A proline on one strand of the target lay in the middle of this site, with nanobody side chains gathered around its ring and glutamates nearby. The target was a flagellar FlbD family protein from Chryseobacterium, possibly just one domain of it.

The target sequence was: MIELLEIHGNPIELNINEIRRYRGTDSPKNGTWIEMNSGTEFRVFESFEEVDEKVEEQKRKATLTNK

The starting nanobody was: QVQLQESGGGLVQAGESLRLSCAASGGTFSINLMGWFRQAPGKEREFVASIFLSTGGTYAMDFVKGRFTISRDNSKNTLYLQMNSLKPEDTAVYYCAAYVREGQSPGRLTWNYWGQGTQVTVSS

Folding the sequences together gives this model.
């Protein structure tokens, strides 16, 4: 799970295994658009680099748990 | 149970500064995120700024960019909002809020704890 802040200040917690894709966006400025496998979308304050780092960090933790 | 107490509000003239404080107590080691909201009369409460306590990462709405700075006291549970170059449209009740991950379901979460608010009035 990763924690992020949605554009109106709402905290969110996402399962990285359920994230379909994410990309940088200007709305919010220097933020990230996230699409879930379910089709649900989030726009977060975190930059693409910040989201990518959180996702990769969580993948490393999950790999250790699965082995 | 986290308790939040705001202070530092008051009446100031346009262009002046104020520093708001929020003291957190009770179970504070579990706080993930702290932030400031504001509500003007007849308007919905709106997000102002927040800080993740683990990383120190800060986020703020564009309408306060460059004027308001969120910060915290190191190892203490006090959140600050430095408000510079105040405008009459900044007049509102300012609320401190905390997010604690208390077994909430994944997805959209809620700010669990709120202070009573402190009035900021900016006259022209």
């Amino acid at each position: 799970m990763i924690e992020l802040l949605e554009i109106h200040g709402n905290p969110i917690e996402l399962n990285i295994n359920e994230i379909r894709r994410y990309r940088g966006t200007d709305s919010p400025k220097n933020g990230t658009w996230i699409e879930m496998n379910s089709g649900t979308e989030f726009r977060v304050f975190e930059s693409f680099e910040e989201v990518d780092e959180k996702v990769e960090e969580q993948k490393r933790k999950a790999t250790l748990t699965n082995k | 149970q986290v308790q939040l107490q705001e202070s530092g509000g008051g009446l100031v003239q346009a262009g002046e500064s104020l520093r708001l404080s929020c003291a957190a107590s009770g179970g504070t080691f579990s706080i993930n995120l702290m932030g400031w909201f504001r509500q003007a009369p007849g308007k919905e409460r709106e997000f102002v700024a927040s800080i993740f306590l683990s990383t120190g990462g800060t986020y703020a709405m564009d309408f306060v960019k460059g004027r308001f700075t969120i910060s915290r006291d190191n190892s203490k549970n006090t959140l600050y909002l430095q408000m510079n170059s105040l405008k009459p449209e900044d007049t509102a009740v300012y609320y401190c809020a905390a997010y604690v991950r208390e077994g909430q379901s994944p997805g959209r979460l809620t700010w669990n704890y709120w202070g009573q608010g402190t009035q900021v009035t900016v006259s022209s």

Numbering ran sequentially along each chain, without an antibody scheme. All structures and binding effects here came from prediction, and none from the bench.

That proline was the target's P11. The binder's CDR3 ran beside it, pairing backbone to backbone with P11 and E13, while CDR2 and the framework covered a greasy patch around the target's L5 and F45. The starting design was the current lead until a mutant outranked it.

The first mutant carried N32H in CDR1, where the asparagine had hydrogen-bonded to the target's E3. Predicted binding was essentially unchanged, and the lead stayed. Histidine made the same bond, so one donor had apparently just replaced another.

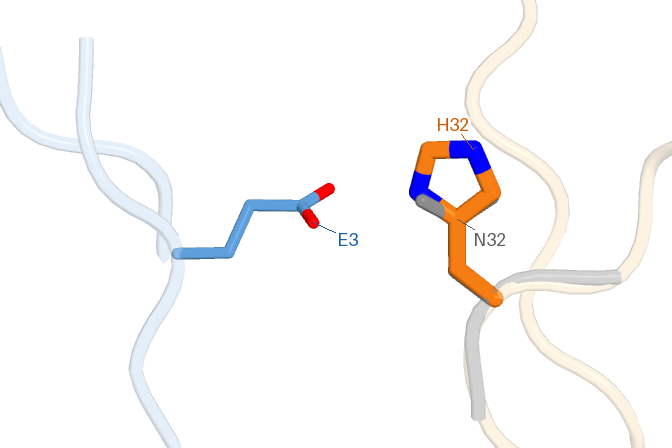
N32H is shown beside the target's E3, with the old side chain gray, the new one orange and target residues blue. Only one of the repeated predictions is pictured each time, with dashes for its possible hydrogen bonds; only those that persist from model to model count as bonds in the text.

Next came G107K and L109I in CDR3. The glycine had paired with the backbone of the target's E13, and the leucine with that of P11, while also resting against P11, I12 and E13. This mutant ranked lower, and its placement on the target was uncertain. A bulky lysine or a beta-branched isoleucine may have disturbed the pairing.

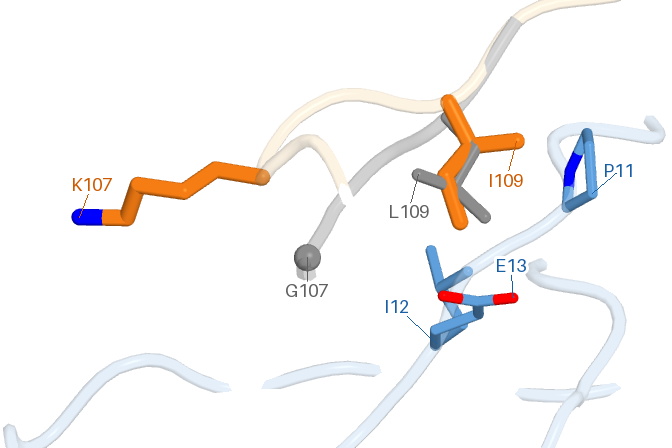
L109I and G107K are shown with the target's P11, I12 and E13.

Y59L, R108N and W111L went in together. On the target, Y59 had covered L5, F45 and E46 and hydrogen-bonded to E50; R108 had formed a salt bridge with E6 and reached F42 and the E41 backbone; W111 had touched P11 and bonded to the G9 backbone. The result was inferior by the score, with no reliable binding mode. All the replacements were smaller, and probably could not reach the old polar partners.

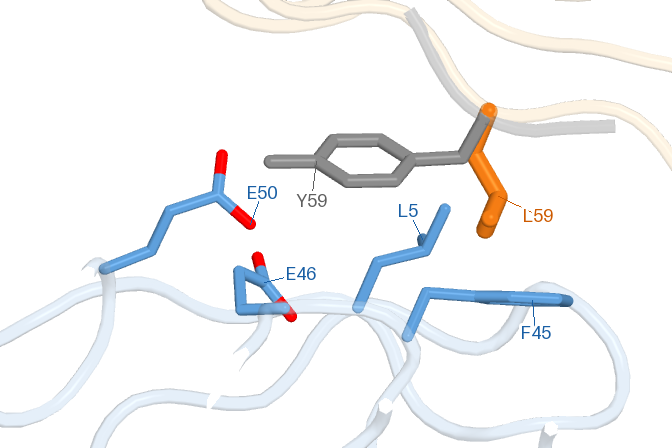
Y59L is shown with the target's L5, F45, E46 and E50.

Another mutant combined R101H, G107A and L109W, replacing a salt bridge to the target's E13 and both residues that paired with the strand. It was expected to reduce affinity. No dependable complex emerged, so lost charge and a crowded loop both remained possible causes.

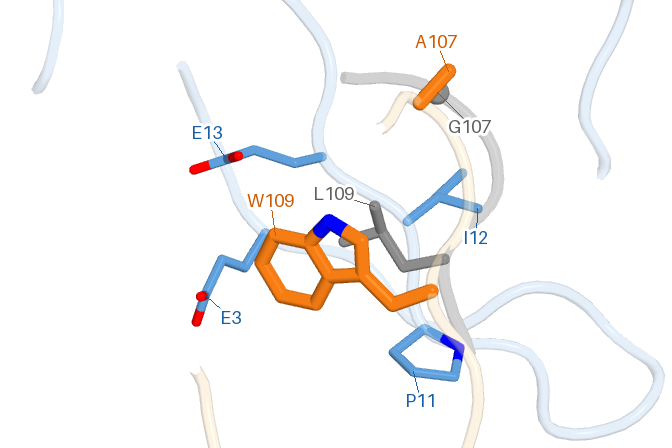
L109W and G107A are shown with the target's E3, P11, I12 and E13.

F52Y added a hydroxyl to a CDR2 ring that had lain against the target's L4 and L5. The mutant ranked about level with the lead and was not kept. Tyrosine only grazed those leucines, E3 and E46, and its hydroxyl seemed to find no steady partner.

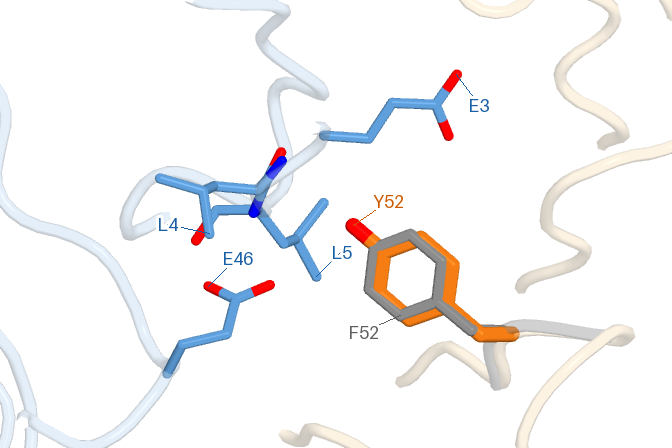
F52Y is shown with the target's E3, L4, L5 and E46.

Then F52W, at that same leucine contact, was combined with N32H beside the target's E3 and with S105P, at a CDR3 position without a steady contact. Predicted binding improved, and all three mutations entered the current lead. W52 spread across the target's E3, L4 and L5 and hydrogen-bonded to E46. H32 both bonded to E3 and leaned on it, while P105 made no lasting contact. The broad indole with its NH donor was a plausible cause, though this mutant could not separate the three.

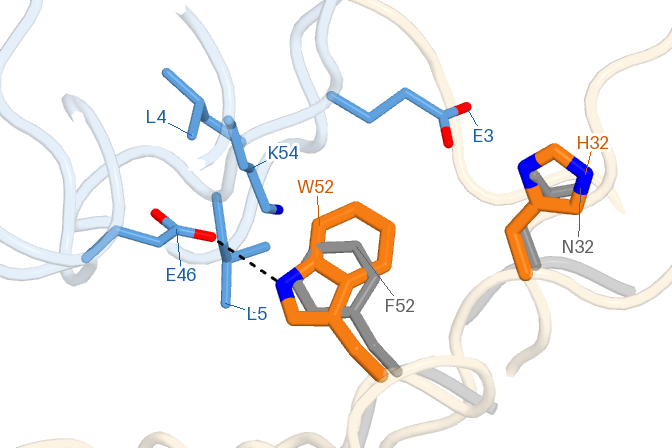
F52W and N32H are shown with the target's E3, L4, L5 and E46.

R101V and R108G removed the arginines that had formed salt bridges with the target's E13 and E6, respectively. This pair ranked lower. Valine merely brushed E3, glycine held nothing, and the binder's G107 lost its backbone bond to E13. Without those long side chains, the loop appeared to have loosened.

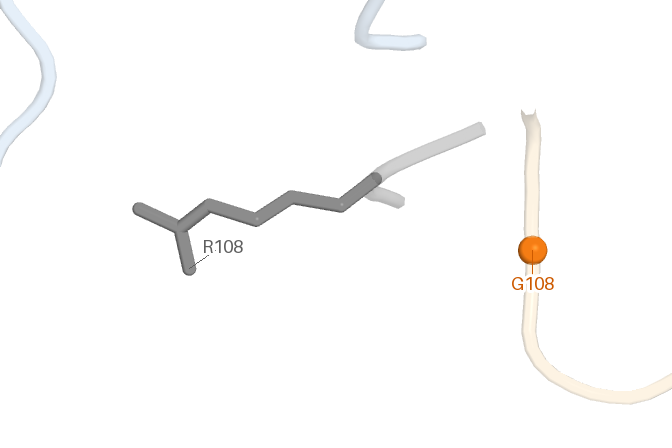
R108G is shown with no target residue near enough to be drawn.

R101Y and L109Y replaced the salt bridge to the target's E13 and the leucine lying along P11, I12 and E13. The mutant was superior by the score and became the current lead. Y101 rested on the target's M1 and E13, and Y109 kept the backbone bond to P11 while also covering E13. The binder's Y99 gave up the target's E3 and hydrogen-bonded to E13. Aromatic packing and a neutral hydrogen bond had evidently been able to stand in for the charge pair.

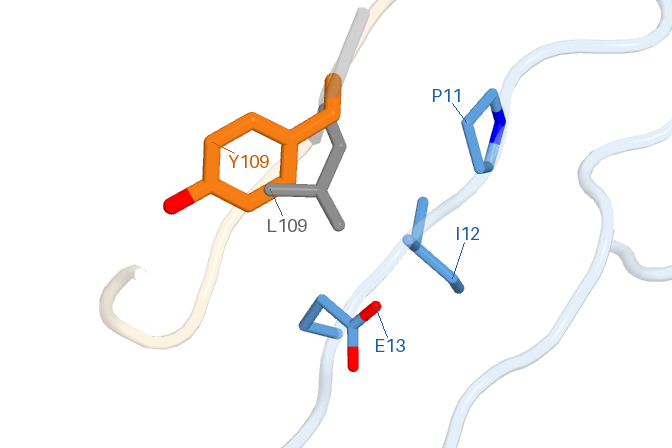
L109Y is shown with the target's P11, I12 and E13.

L33P in CDR1 came with P106L in CDR3, where the old residues had touched the target's P11 and M1, respectively. Predicted binding was sharply reduced, and the nanobody could not be placed with confidence. Adding proline to one loop and removing it from another may have distorted either.

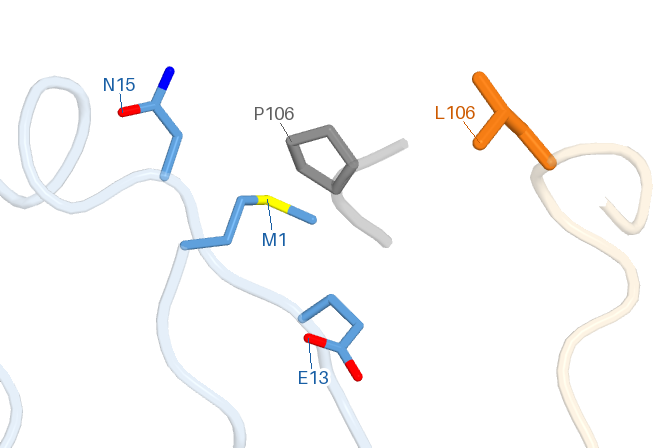
P106L is shown with the target's M1, E13 and N15.

The next mutant carried W52E, P105L and G107H. The tryptophan had spanned the target's leucine patch, the proline had only skimmed M1 and E13, and the glycine had paired with E13. It ranked far lower and gave no trustworthy pose. A carboxylate between the target's E3 and E46 would probably be repelled, although the CDR3 mutations could also have contributed.

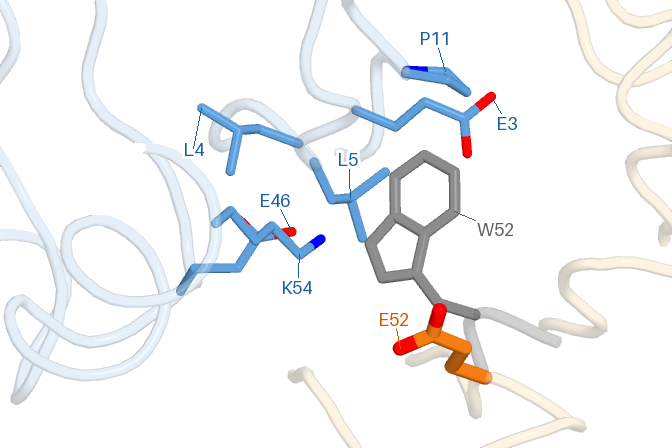
W52E is shown with the target's E3, L4, L5 and E46.

P106A on its own trimmed the ring that had sat against the target's M1. It was expected to reduce affinity. Alanine still touched M1, although the binder's L33 slipped off the target's P11. The local contacts did not explain the loss, and proline may have mattered by stiffening the loop.

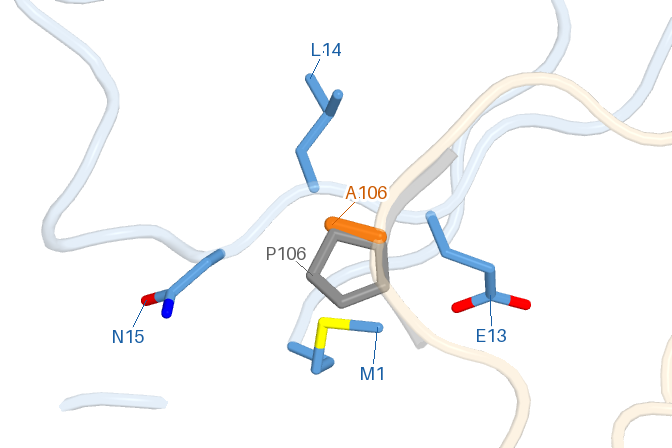
P106A is shown with the target's M1, E13, L14 and N15.

Y109L restored leucine where tyrosine had covered the target's E13, and T110E changed a neighbor that had hardly touched P11. This combination was inferior by the score. Leucine regained its old packing along the strand, and E110 stayed marginal, but the binder's Y99 lost its bond to E13 and Y101 left both M1 and E13. Y109 may have organized those tyrosines, or the added negative charge may have been unwelcome on an acidic target.

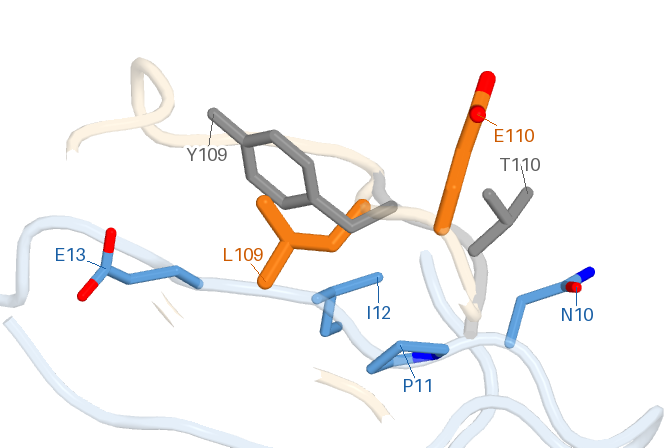
Y109L and T110E are shown with the target's N10, P11, I12 and E13.

W111Y changed the ring that had rested on the target's P11 and bonded to the G9 backbone. This mutant ranked higher and took over as the current lead. Tyrosine kept both interactions and also settled against G9, while the binder's L33 reached the target's L5. The slimmer ring probably allowed a closer fit without sacrificing a donor.

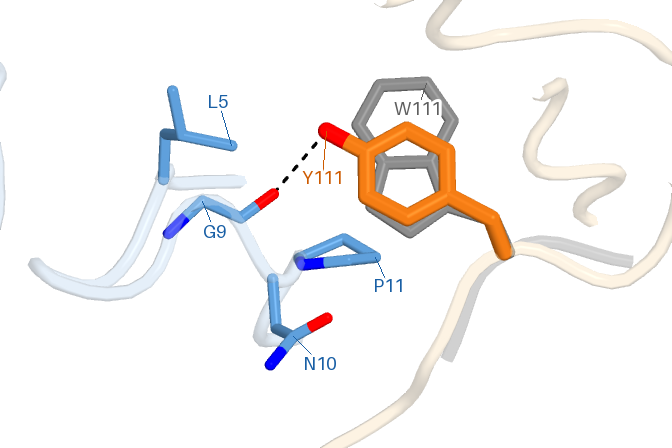
W111Y is shown with the target's L5, G9, N10 and P11.

W52D, Y59I and T110N followed. The two aromatics had covered the target's L5 region and hydrogen-bonded to E46 and E50, respectively, while the threonine had only grazed N10 and P11. Predicted binding fell steeply, and no convincing arrangement was found. The likely trouble was losing both rings while again putting an acid among the target's glutamates.

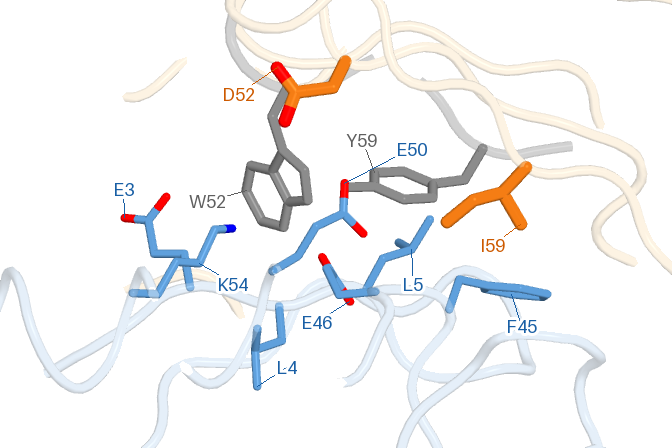
W52D and Y59I are shown with the target's E3, L5, F45, E46 and E50.

Y99F, Y109Q and Y111T altered the tyrosines along the target's strand. Y99 had touched P11 and bonded to E13, Y109 had paired with P11 and covered E13, and Y111 had held G9 and P11. The mutant was far inferior by the score, and its pose was unresolved. It had shed a hydroxyl and two rings at once, so no single loss could be blamed.

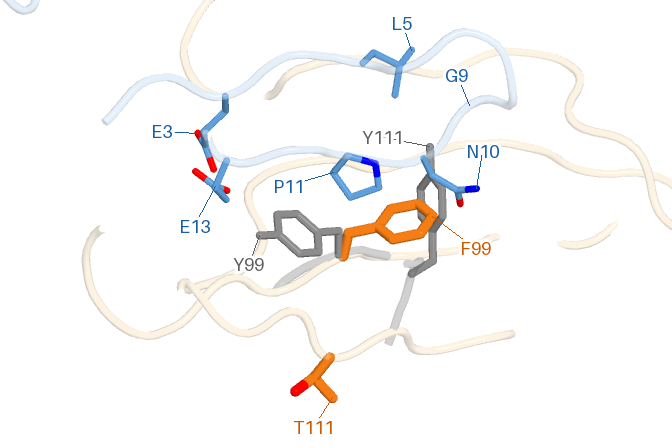
Y99F and Y111T are shown with the target's G9, N10, P11 and E13.

W52F returned phenylalanine to where tryptophan had touched the target's E3, L4, L5 and P11 and bonded to E46. It was expected to reduce affinity greatly. The smaller ring retained only E3 and L5. The binder's Y99 also lost the target's E13 and Y101 lost M1, despite new strand contacts from Y109. This isolated mutation suggested that the indole's breadth and donor helped seat the whole interface.

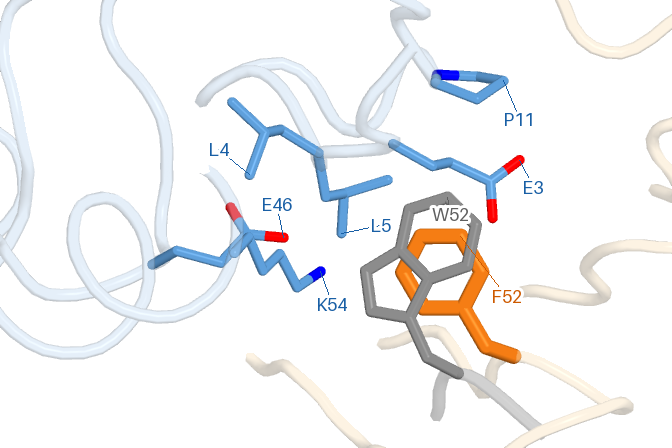
W52F is shown with the target's E3, L4, L5, P11 and E46.

The best design overall was therefore the lead established by W111Y, which also carried N32H, F52W, R101Y, S105P and L109Y. It ranked far higher than the start, with a confidently predicted interface.

Its sequence was: QVQLQESGGGLVQAGESLRLSCAASGGTFSIHLMGWFRQAPGKEREFVASIWLSTGGTYAMDFVKGRFTISRDNSKNTLYLQMNSLKPEDTAVYYCAAYVYEGQPPGRYTYNYWGQGTQVTVSS

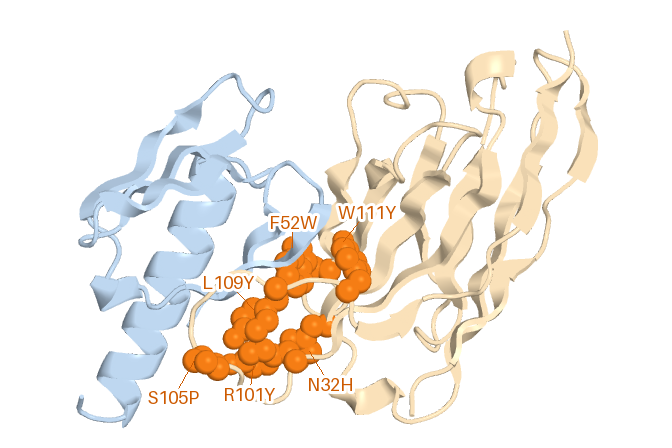
The whole final complex is shown with the target pale blue, the binder pale orange and the side chains that differ from the start as orange spheres.

For this target, the predictions favored aromatic rings that could also donate hydrogen bonds. The clearest cases were binder tryptophan at 52, covering the target's leucines and reaching E46, and tyrosine at 111, against G9 and P11. Tyrosines at 99, 101 and 109 suited the target's E13 as a group, and proline was preferred to alanine at 106. The best design also retained Y59 toward the target's F45 and E50, R108 toward E6, L33 on P11 and G107 pairing with E13, though these were only ever changed alongside other positions.

The predictions argued against a smaller ring at binder position 52 and, less cleanly, against acids there, bulk at 107, and short side chains at 59 or 108. What they favored was a CDR3 held backbone to backbone against the target's strand, with polar aromatics covering its proline and engaging its glutamates.